Tuning a minibinder against an anti-sigma regulatory factor

The target is an anti-sigma regulatory factor from unclassified Spirulinaceae, or possibly one domain of it. Its binding site is almost entirely helical, with leucine, isoleucine and tryptophan side chains set among charged and polar ones.

Target sequence: MADERPRQFHLHLNTDLELLGYLLQQFEAFVWPHLCRQPTTYSPARGQELYWQCQIALAEGFTNAVRHAHRTLPTLTPIDIEIQLWSDYLEMRIGDRGAPFDLRSRLYAALQEGENADREGGRGLRWMSQLMDTIDYVRTADGRNILILGKRLGAGDR

Starting minibinder, 85 residues long: QRRRRRRRLRQLLKFLAKLFDEFPDDDDDDFLRIAAALISYQFGGSGAYPWRYYDREEARKLLKEFRKQDPDGDDDDFDFDDDDR

Co-folded model of the target and the binder:
């Protein structure tokens, strides 16, 4: 299989919202050529749509890590970004060092309540779930939380 | 390059406006924060100086104006009629 191993990108960022522009630049450099410049099984317009969906979701995940998970942590606390890119799938991982957070319960609540009295971050989880095909959240044994976002790369129905 | 950048910005605005319509909340601070960052990045290019920073209020106004002008059929005409010569 030509794409048995994904292309991989790793980035470690400080807890600093001013790094969002840098993150967006790094994401473009890694992802845009694959989704928007190379020949694909989907149209150029679809490739651009997939690109924005993933970029917005990544931006939200990073912003959430800075503003919420690391709210009480020093600026030098790392946020770990990993992107794995297959021909038909993109996966993003955003690792933080915040306290354990029951994201599954918060995501479920956000999906049930829609737009009512939103707590910090609740609406971001809702529309993040509309942009990505999978959302998962794990707590590692070494004390990190990892938000895992997945997107199928294809023509609309699939 | 200036024409290509303007085209990308318009396409981004079209995408954000569509997403904003699916979640019609003018006071969604998280959405507007992300939208402002993306607009600022795309407008300024890959972080090159000088780049124009959009704040949340500017992003909100821009998206509202773009929604009112939702010109589905004429985006390509605008690209062909640019006057940066």
């Amino acid at each position: 299989m030509a794409d048995e191993r994904p292309r991989q990108f790793h980035l470690h960022l400080n807890t600093d919202l001013e790094l969002l522009g840098y993150l967006l630049q790094q994401f473009e450099a890694f992802v845009w050529p694959h989704l928007c410049r190379q020949p694909t099984t989907y149209s150029p317009a679809r490739g651009q749509e997939l690109y924005w969906q993933c970029q917005i979701a990544l931006a939200e995940g990073f912003t959430n890590a800075v503003r919420h998970a690391h709210r009480t942590l020093p600026t030098l606390t790392p946020i770990d970004i990993e992107i794995q890119l297959w021909s038909d799938y993109l996966e993003m991982r955003i690792g933080d060092r915040g306290a354990p957070f029951d994201l599954r319960s918060r995501l479920y609540a956000a999906l049930q309540e829609g737009e009512n009295a939103d707590r910090e971050g609740g609406r971001g989880l809702r529309w993040m779930s509309q942009l990505m095909d999978t959302i998962d959240y794990v707590r590692t044994a070494d004390g990190r939380n990892i938000l895992i976002l997945g997107k199928r790369l294809g023509a609309g129905d699939r | 390059q200036r024409r290509r950048r303007r085209r990308r910005l318009r396409q981004l605005l079209k995408f954000l406006a569509k997403l904003f319509d699916e979640f019609p909340d003018d006071d969604d601070d998280d959405f507007l924060r992300i939208a402002a960052a993306l607009i600022s990045y795309q407008f300024g290019g890959s972080g090159a100086y000088p780049w124009r920073y959009y704040d949340r209020e500017e992003a909100r106004k821009l998206l509202k104006e773009f929604r009112k002008q939702d010109p589905d059929g004429d985006d390509d005409d605008f690209d062909f009629d640019d006057d940066d010569r």

All structures and outcomes here are computed, so read them as plausible predictions that no measurement has verified. Each candidate is made from the best design so far, called the template. Mutations always refer to the binder, which initially meets the target mainly through its first two helices.

Is p.Leu19Ala a gain-of-affinity mutation?

Result: No, predicted affinity drops, and the template stays. In helix 1, Leu19 rests against the target's Leu131, whereas alanine only grazes target Trp127. Binder Gln11 also loses its hydrogen bond to target Gln48, and binder Asp28 leaves target Arg123. A methyl group seems too small for this hydrophobic patch.

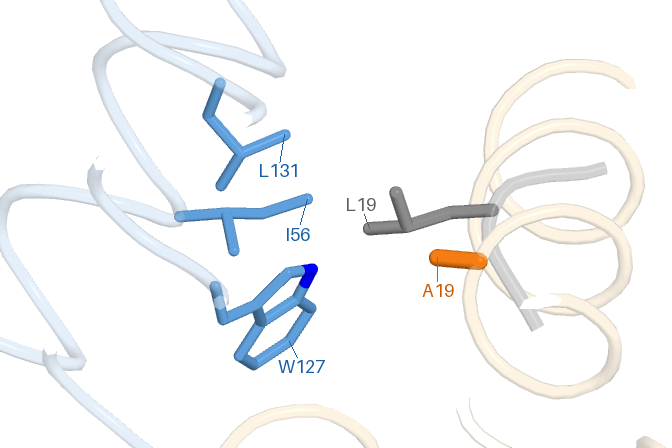
The p.Leu19Ala mutation, with the old side chain in gray, the new one in orange, and target Ile56, Trp127 and Leu131 in blue. Throughout, dashed lines are the polar contacts of just the one model drawn; the text follows the consensus of the predictions, so the two can differ.

Is p.Lys18Arg likely to hurt the interaction?

Result: No, the modelled interaction stays about the same, and lysine is retained. Lys18 in helix 1 has no lasting partner, while arginine forms a salt bridge with target Glu49. Water competes well for charged groups, which may explain why the pairing adds so little.

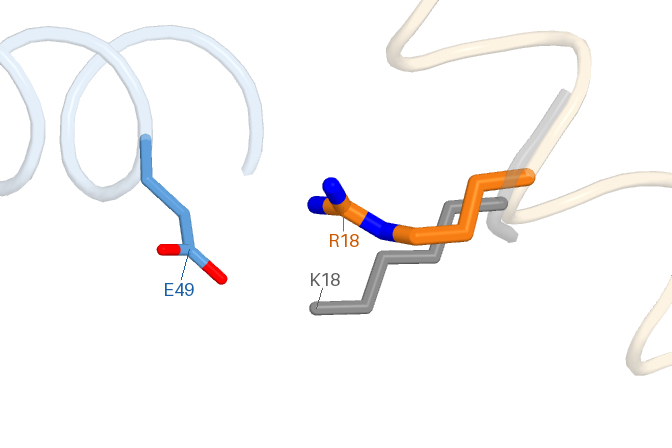
The p.Lys18Arg mutation beside target Glu49.

If the template acquires p.Leu16Tyr/p.Phe23Leu/p.Asp30Ala/p.Tyr41Gln, which way does binding move?

Result: Sharply downward in the prediction, so the set is dropped. In the template, Leu16 brushes target Ile56, and Phe23 lies against target Arg126, Trp127 and Gln130. From helix 2, Asp30 pairs with target Arg67, while Tyr41 covers target Leu24 and Gln25 and hydrogen-bonds to Glu28. The candidate cannot be placed reliably on the target, and this result alone singles out no mutation.

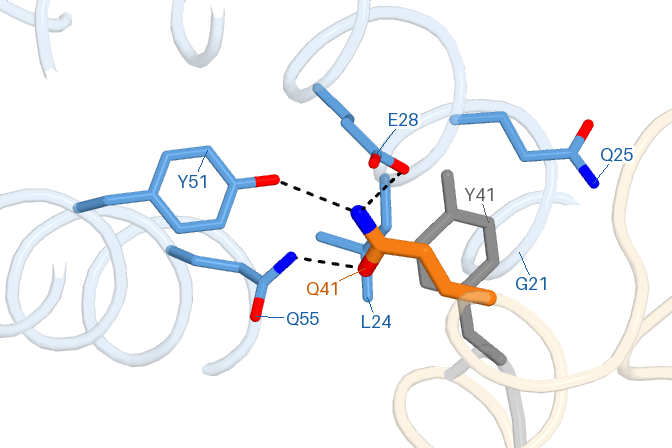
The p.Tyr41Gln mutation among target Leu24, Gln25, Glu28 and Gln55.

Suppose p.Arg8Glu/p.Leu12Ile/p.Ala37Val/p.Tyr41Lys is present. Is this a poorer binder?

Result: Yes, it is predicted to be poorer, and the template stands. Arg8 in helix 1 forms a salt bridge with target Glu28 and leans on target Trp32; glutamate does neither. Lys41 pairs with that same Glu28 but gives up tyrosine's contact with target Leu24. Ile12 and Val37 preserve contacts with target Trp52 and Leu20, respectively, and binder Asp30 gains target Thr63. The losses at positions 8 and 41 are plausible causes, though neither is isolated.

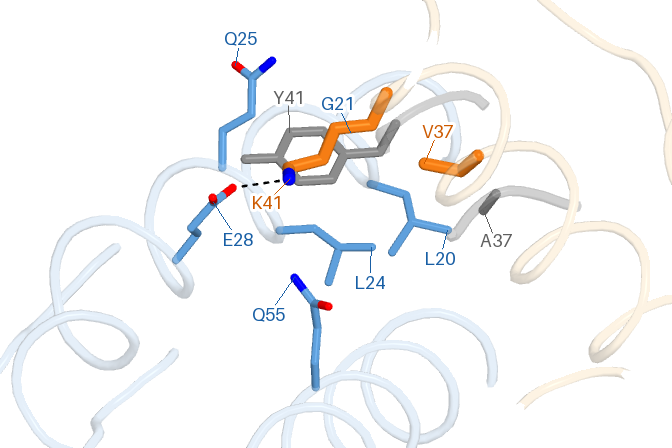
The p.Ala37Val/p.Tyr41Lys mutations near target Leu20, Leu24, Gln25 and Glu28.

Up, down or flat: how does p.Leu16Tyr affect binding?

Result: Far down, by prediction, so leucine stays. Leu16 in helix 1 only skims target Ile56, yet tyrosine leaves no trustworthy bound arrangement. So light a contact does not explain the loss; perhaps the larger, polar-tipped ring has no room. This mutation alone could account for the earlier collapse of the set containing it.

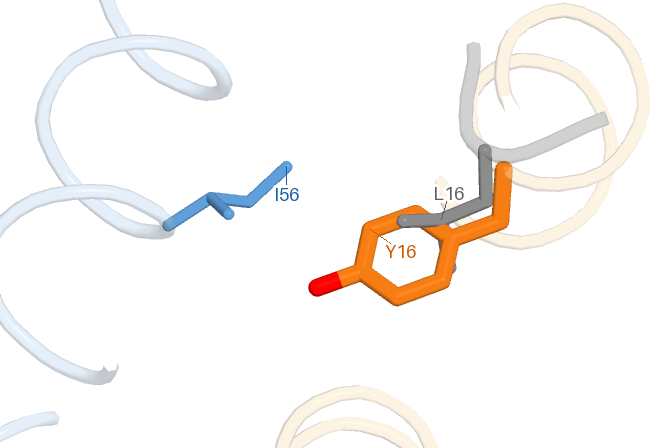
The p.Leu16Tyr mutation next to target Ile56.

Does p.Ser46Gly increase affinity?

Result: No, computed affinity is essentially unchanged, and serine stays. Neither residue holds a steady contact from this loop position, so the extra flexibility of glycine appears to matter little.

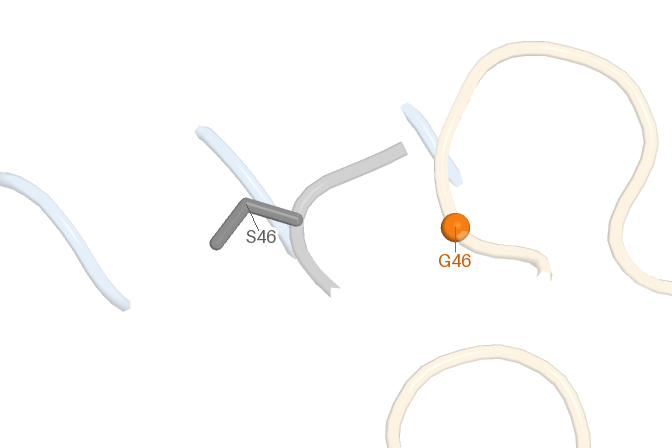
The p.Ser46Gly mutation, with the old binder laid onto the new pose and no target residue close enough to draw.

Should we expect p.Gln11Tyr/p.Leu12Tyr/p.Tyr41Asn/p.Ser46Tyr to hurt the interaction?

Result: Yes, predicted binding weakens, and the set is discarded. Tyr11 trades a hydrogen bond with target Gln48 for contact with Trp52, which binder Tyr12 also touches. Tyr12 and Asn41 both hydrogen-bond to target Gln55, and Tyr46 reaches target Glu28. However, Asn41 keeps only target Leu24 of its predecessor's partners, the binder shifts, and its Phe15 loses target Gln53. The new contacts apparently fail to make up for the disturbed fit.

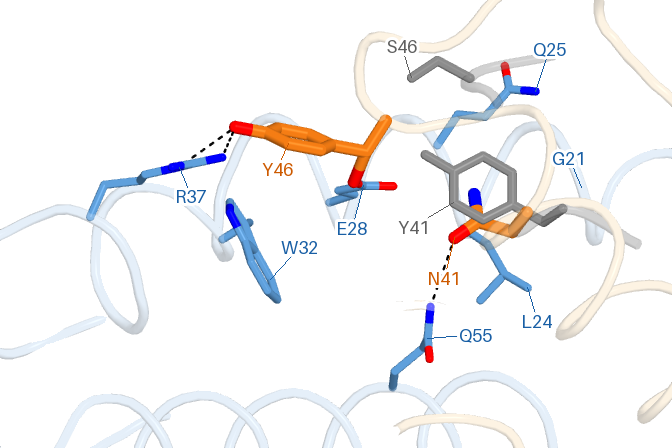
The p.Tyr41Asn/p.Ser46Tyr mutations with target Leu24, Gln25, Glu28 and Gln55.

In which direction would p.Leu12Ala move binding?

Result: Steeply downward, the prediction says, and leucine is kept. Leu12 in helix 1 sits against the indole ring of target Trp52, and with alanine no convincing complex emerges. This spot probably needs hydrophobic bulk: the candidates carrying isoleucine or tyrosine here both keep the contact and suffer less.

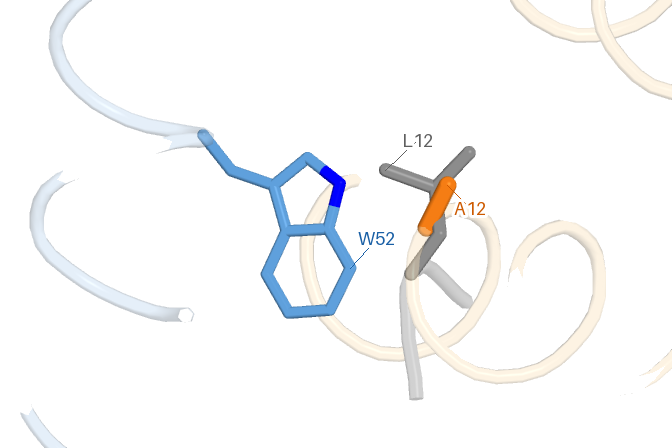
The p.Leu12Ala mutation facing target Trp52.

Suppose the template carries p.Asp30Asn. Does it bind more poorly?

Result: Yes, it is expected to, so aspartate remains. Asp30 forms a salt bridge with target Arg67 while lying near the like-charged target Glu60. Asparagine removes that repulsion but reduces the bridge to a hydrogen bond. Even with a new hydrogen bond from binder Asp28 to target Trp127, the charge pair seems to be worth more.

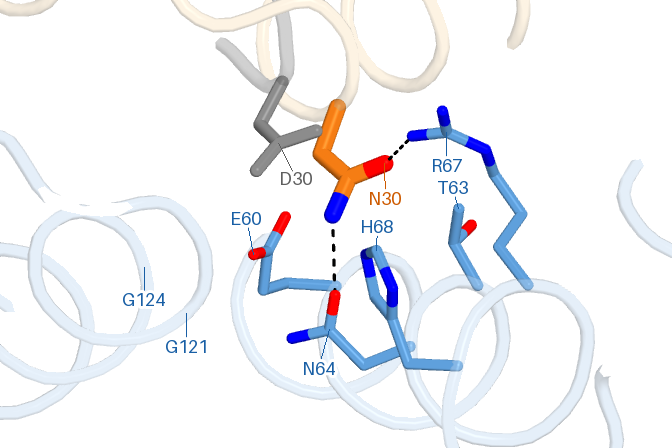
The p.Asp30Asn mutation among target Glu60, Thr63, Asn64 and Arg67.

Does p.Tyr41Leu send binding up, send it down or leave it flat?

Result: Up, by a large predicted margin, and this candidate becomes the template. Leucine keeps the helix 2 contacts with target Leu24 and Gln25 while giving up tyrosine's packing and hydrogen bond with target Glu28. The contacts alone do not explain the gain. A more compact side chain may simply sit more comfortably against this target helix.

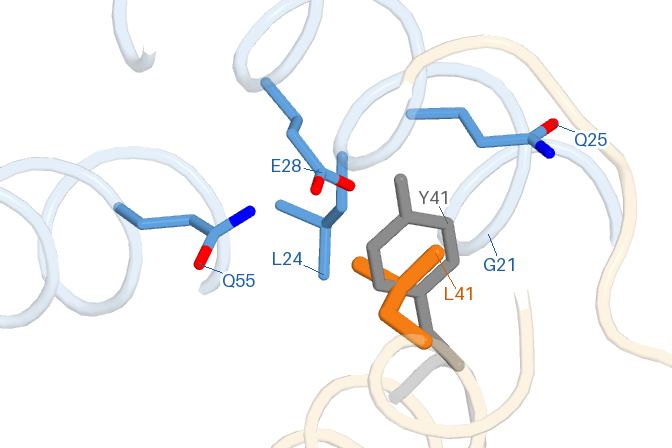
The p.Tyr41Leu mutation beside target Leu24, Gln25 and Glu28.

Is p.Leu12Gln/p.Leu16Ala/p.Leu19Pro/p.Leu41Met a gain-of-affinity combination?

Result: No, predicted affinity falls heavily, and the template holds. Leu12 and Leu41 normally meet target Trp52 and Leu24, while Leu16 and Leu19 lightly touch target Ile56 and Leu131. The candidate has no dependable placement. Its helix 1 loses much of its hydrophobic face and receives a helix-breaking proline, and either could be responsible.

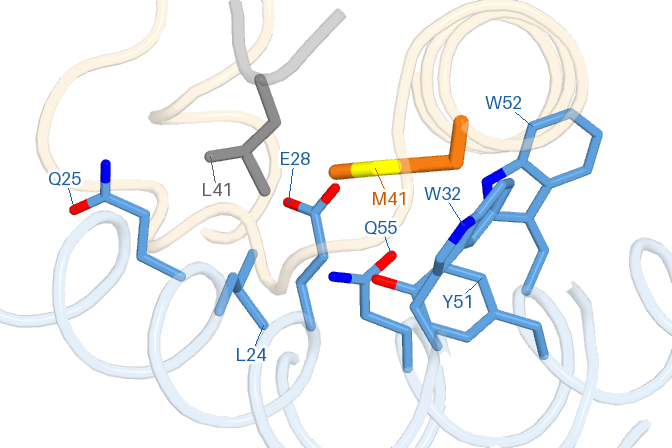
The p.Leu41Met mutation, with the candidate laid onto the earlier design's pose, near target Leu24, Gln25 and Glu28.

Is p.Arg8Tyr/p.Phe20Ile/p.Phe31Tyr/p.Leu38Gln likely to harm the interaction?

Result: Yes, the predicted harm is severe, and nothing is carried forward. In the template, Arg8 touches target Trp32, Phe31 in helix 2 meets target Trp127, and Leu38 nestles among target Leu24, Gln55 and Ile56. Phe20 has no regular target partner, though it might support the binder's fold. Without a credible bound structure, the cause stays open.

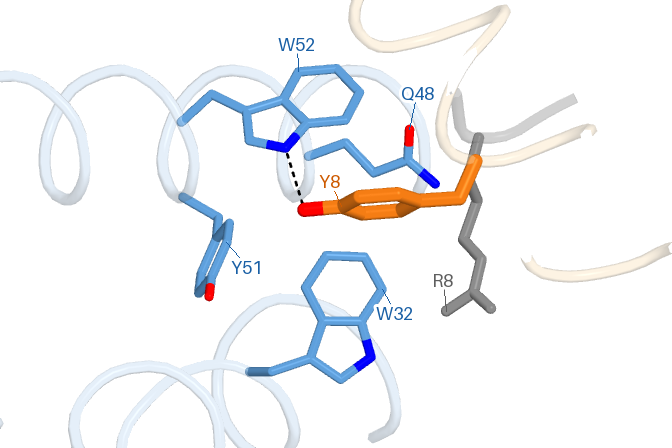
The p.Arg8Tyr mutation with target Trp32, Gln48, Tyr51 and Trp52.

If the template takes on p.Arg8Gly/p.Asp28Tyr/p.Asp30Arg/p.Arg33Met, where does binding go?

Result: Far downward in the model, so the set is rejected. No reliable complex shows the new contacts, but Arg30 would put a positive charge where aspartate pairs with target Arg67. Gly8 removes the side chain resting on target Trp32, and Met33 replaces one touching target Leu17 and Leu20. Loop residue Asp28 has no steady contact to lose here. The charge reversal is a reasonable suspect, though unproven.

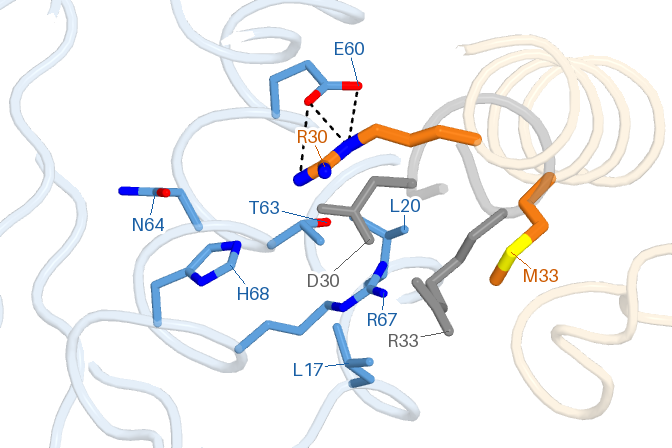
The p.Asp30Arg/p.Arg33Met mutations near target Leu17, Leu20, Glu60 and Arg67.

Suppose p.Ser46Gly is made in the Leu41 template. Does the binder get worse?

Result: No, it is predicted to be about as good as before, and serine again stays. Ser46 now grazes target Ala29, and glycine sheds that marginal contact at no apparent cost.

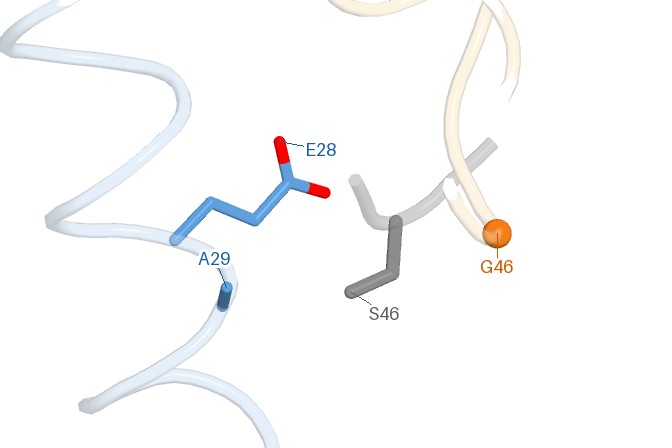
The p.Ser46Gly mutation beside target Glu28 and Ala29.

Up, down or flat: what does p.Gln11Tyr/p.Pro24Ile/p.Arg33Glu/p.Leu38Gln do to binding?

Result: Flat, as computed, so the template is unchanged. In helix 2, Glu33 turns a repulsion with target Arg67 into a salt bridge but loses target Leu17 and Leu20. Gln38 exchanges leucine's packing for a hydrogen bond to target Gln55. Position 11 switches from target Trp52 to Gln48, and Ile24 in the loop reaches target Trp127 as binder Phe31 leaves it for target Ile56. Gains and losses may cancel. Glutamine at position 38 is evidently tolerable in this company.

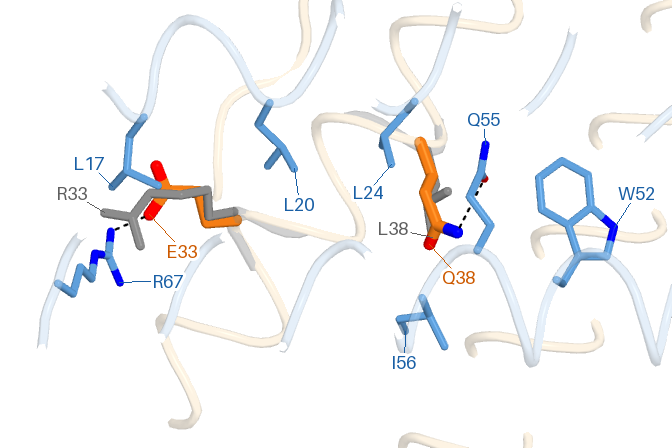
The p.Arg33Glu/p.Leu38Gln mutations among target Leu20, Leu24, Gln55, Ile56 and Arg67.

Does p.Phe23Asn/p.Pro24Gly/p.Leu41His/p.Trp51Val raise affinity?

Result: Yes, predicted affinity improves, and this becomes the template. Phe23 has no stable contact in the Leu41 design, whereas Asn23 touches target Trp127 and hydrogen-bonds to target Gln130. His41 keeps target Leu24 and Gln25, and its polar ring restores the hydrogen bond to Glu28. In the loops, Val51 settles against target Gly21, where tryptophan had no partner, and Gly24 drops a faint contact with target Arg123.

The binder also shifts. Its Leu19 and Asp28 engage target Trp127 and its Tyr53 reaches target Leu17, while its Arg33, Ala37 and Leu38 release target Leu17, Leu20 and Gln55, respectively. Better enclosure of the target's Trp127 may drive the gain, but no single mutation can take the credit.

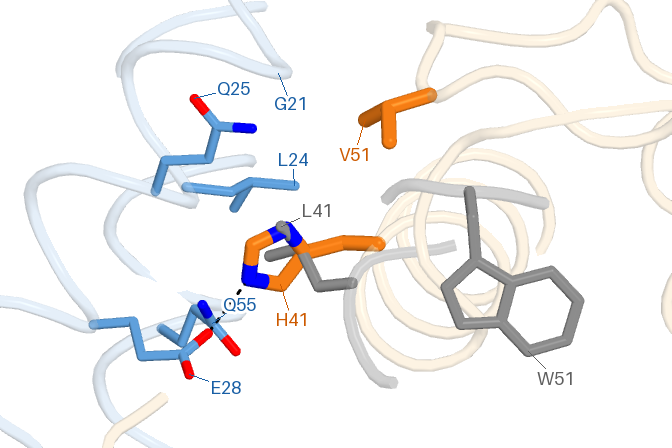
The p.Leu41His/p.Trp51Val mutations with target Gly21, Leu24, Gln25 and Glu28.

Would p.Asp25Phe hurt the interaction?

Result: Yes, modelled binding weakens, and aspartate stays. Loop residue Asp25 has no steady partner, and phenylalanine does reach target Trp127. But the binder moves, breaking Asp28's hydrogen bond to that tryptophan and pulling Ile34 off target Ile56 and Val51 off target Gly21. The contacts just released by binder Arg33, Ala37 and Leu38 return, apparently without compensating.

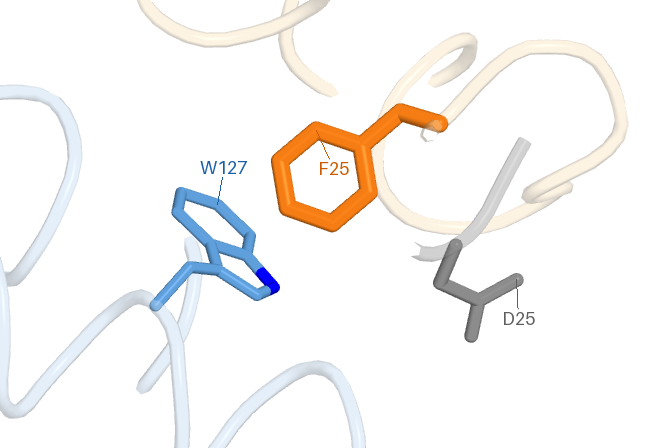
The p.Asp25Phe mutation beside target Trp127, with the old binder laid onto the new pose.

The best design overall is therefore the starting binder with p.Phe23Asn/p.Pro24Gly/p.Tyr41His/p.Trp51Val. It is predicted to bind far better than the start, and its interface is modelled with confidence.

Final sequence: QRRRRRRRLRQLLKFLAKLFDENGDDDDDDFLRIAAALISHQFGGSGAYPVRYYDREEARKLLKEFRKQDPDGDDDDFDFDDDDR

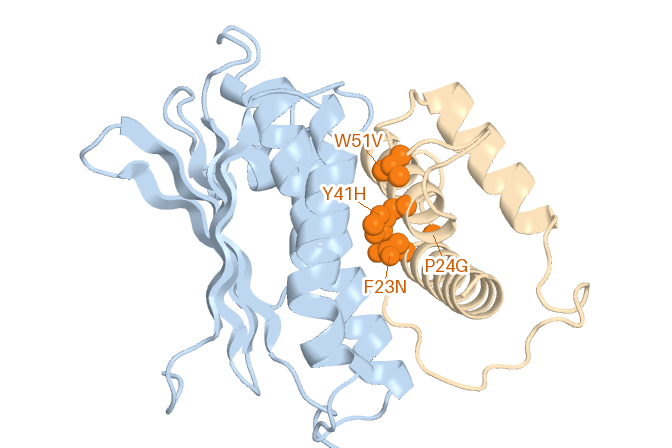
The final complex, with the target in pale blue, the binder in pale orange and the side chains that differ from the start as orange spheres.

What does this target want? The predictions favor a hydrophobic face on binder helix 1: Leu12 against target Trp52, Phe15 across target Trp52 and Ile56, and Leu19 against target Trp127 and Leu131, with leucine kept at position 16. Beside that face, Arg8 pairs with target Glu28 and Gln11 hydrogen-bonds to target Gln48.

On helix 2, they favor nonpolar Ile34 and Leu38 around target Ile56, a negative charge at position 30 for target Arg67, and a medium-sized residue at position 41 that covers target Leu24 and Gln25. Leucine does this as a lone mutation, and histidine as part of a set. The best design also surrounds target Trp127 with binder Asn23, Asp28 and Phe31, while loop residues Val51 and Tyr53 meet target Gly21 and Leu17.

The predictions argue against shrinking binder positions 12 or 19 to alanine, putting tyrosine at 16, neutralizing Asp30 or adding phenylalanine at 25. An extra salt bridge or aromatic contact is no guarantee of improvement, so judge each by what happens to the rest of the interface.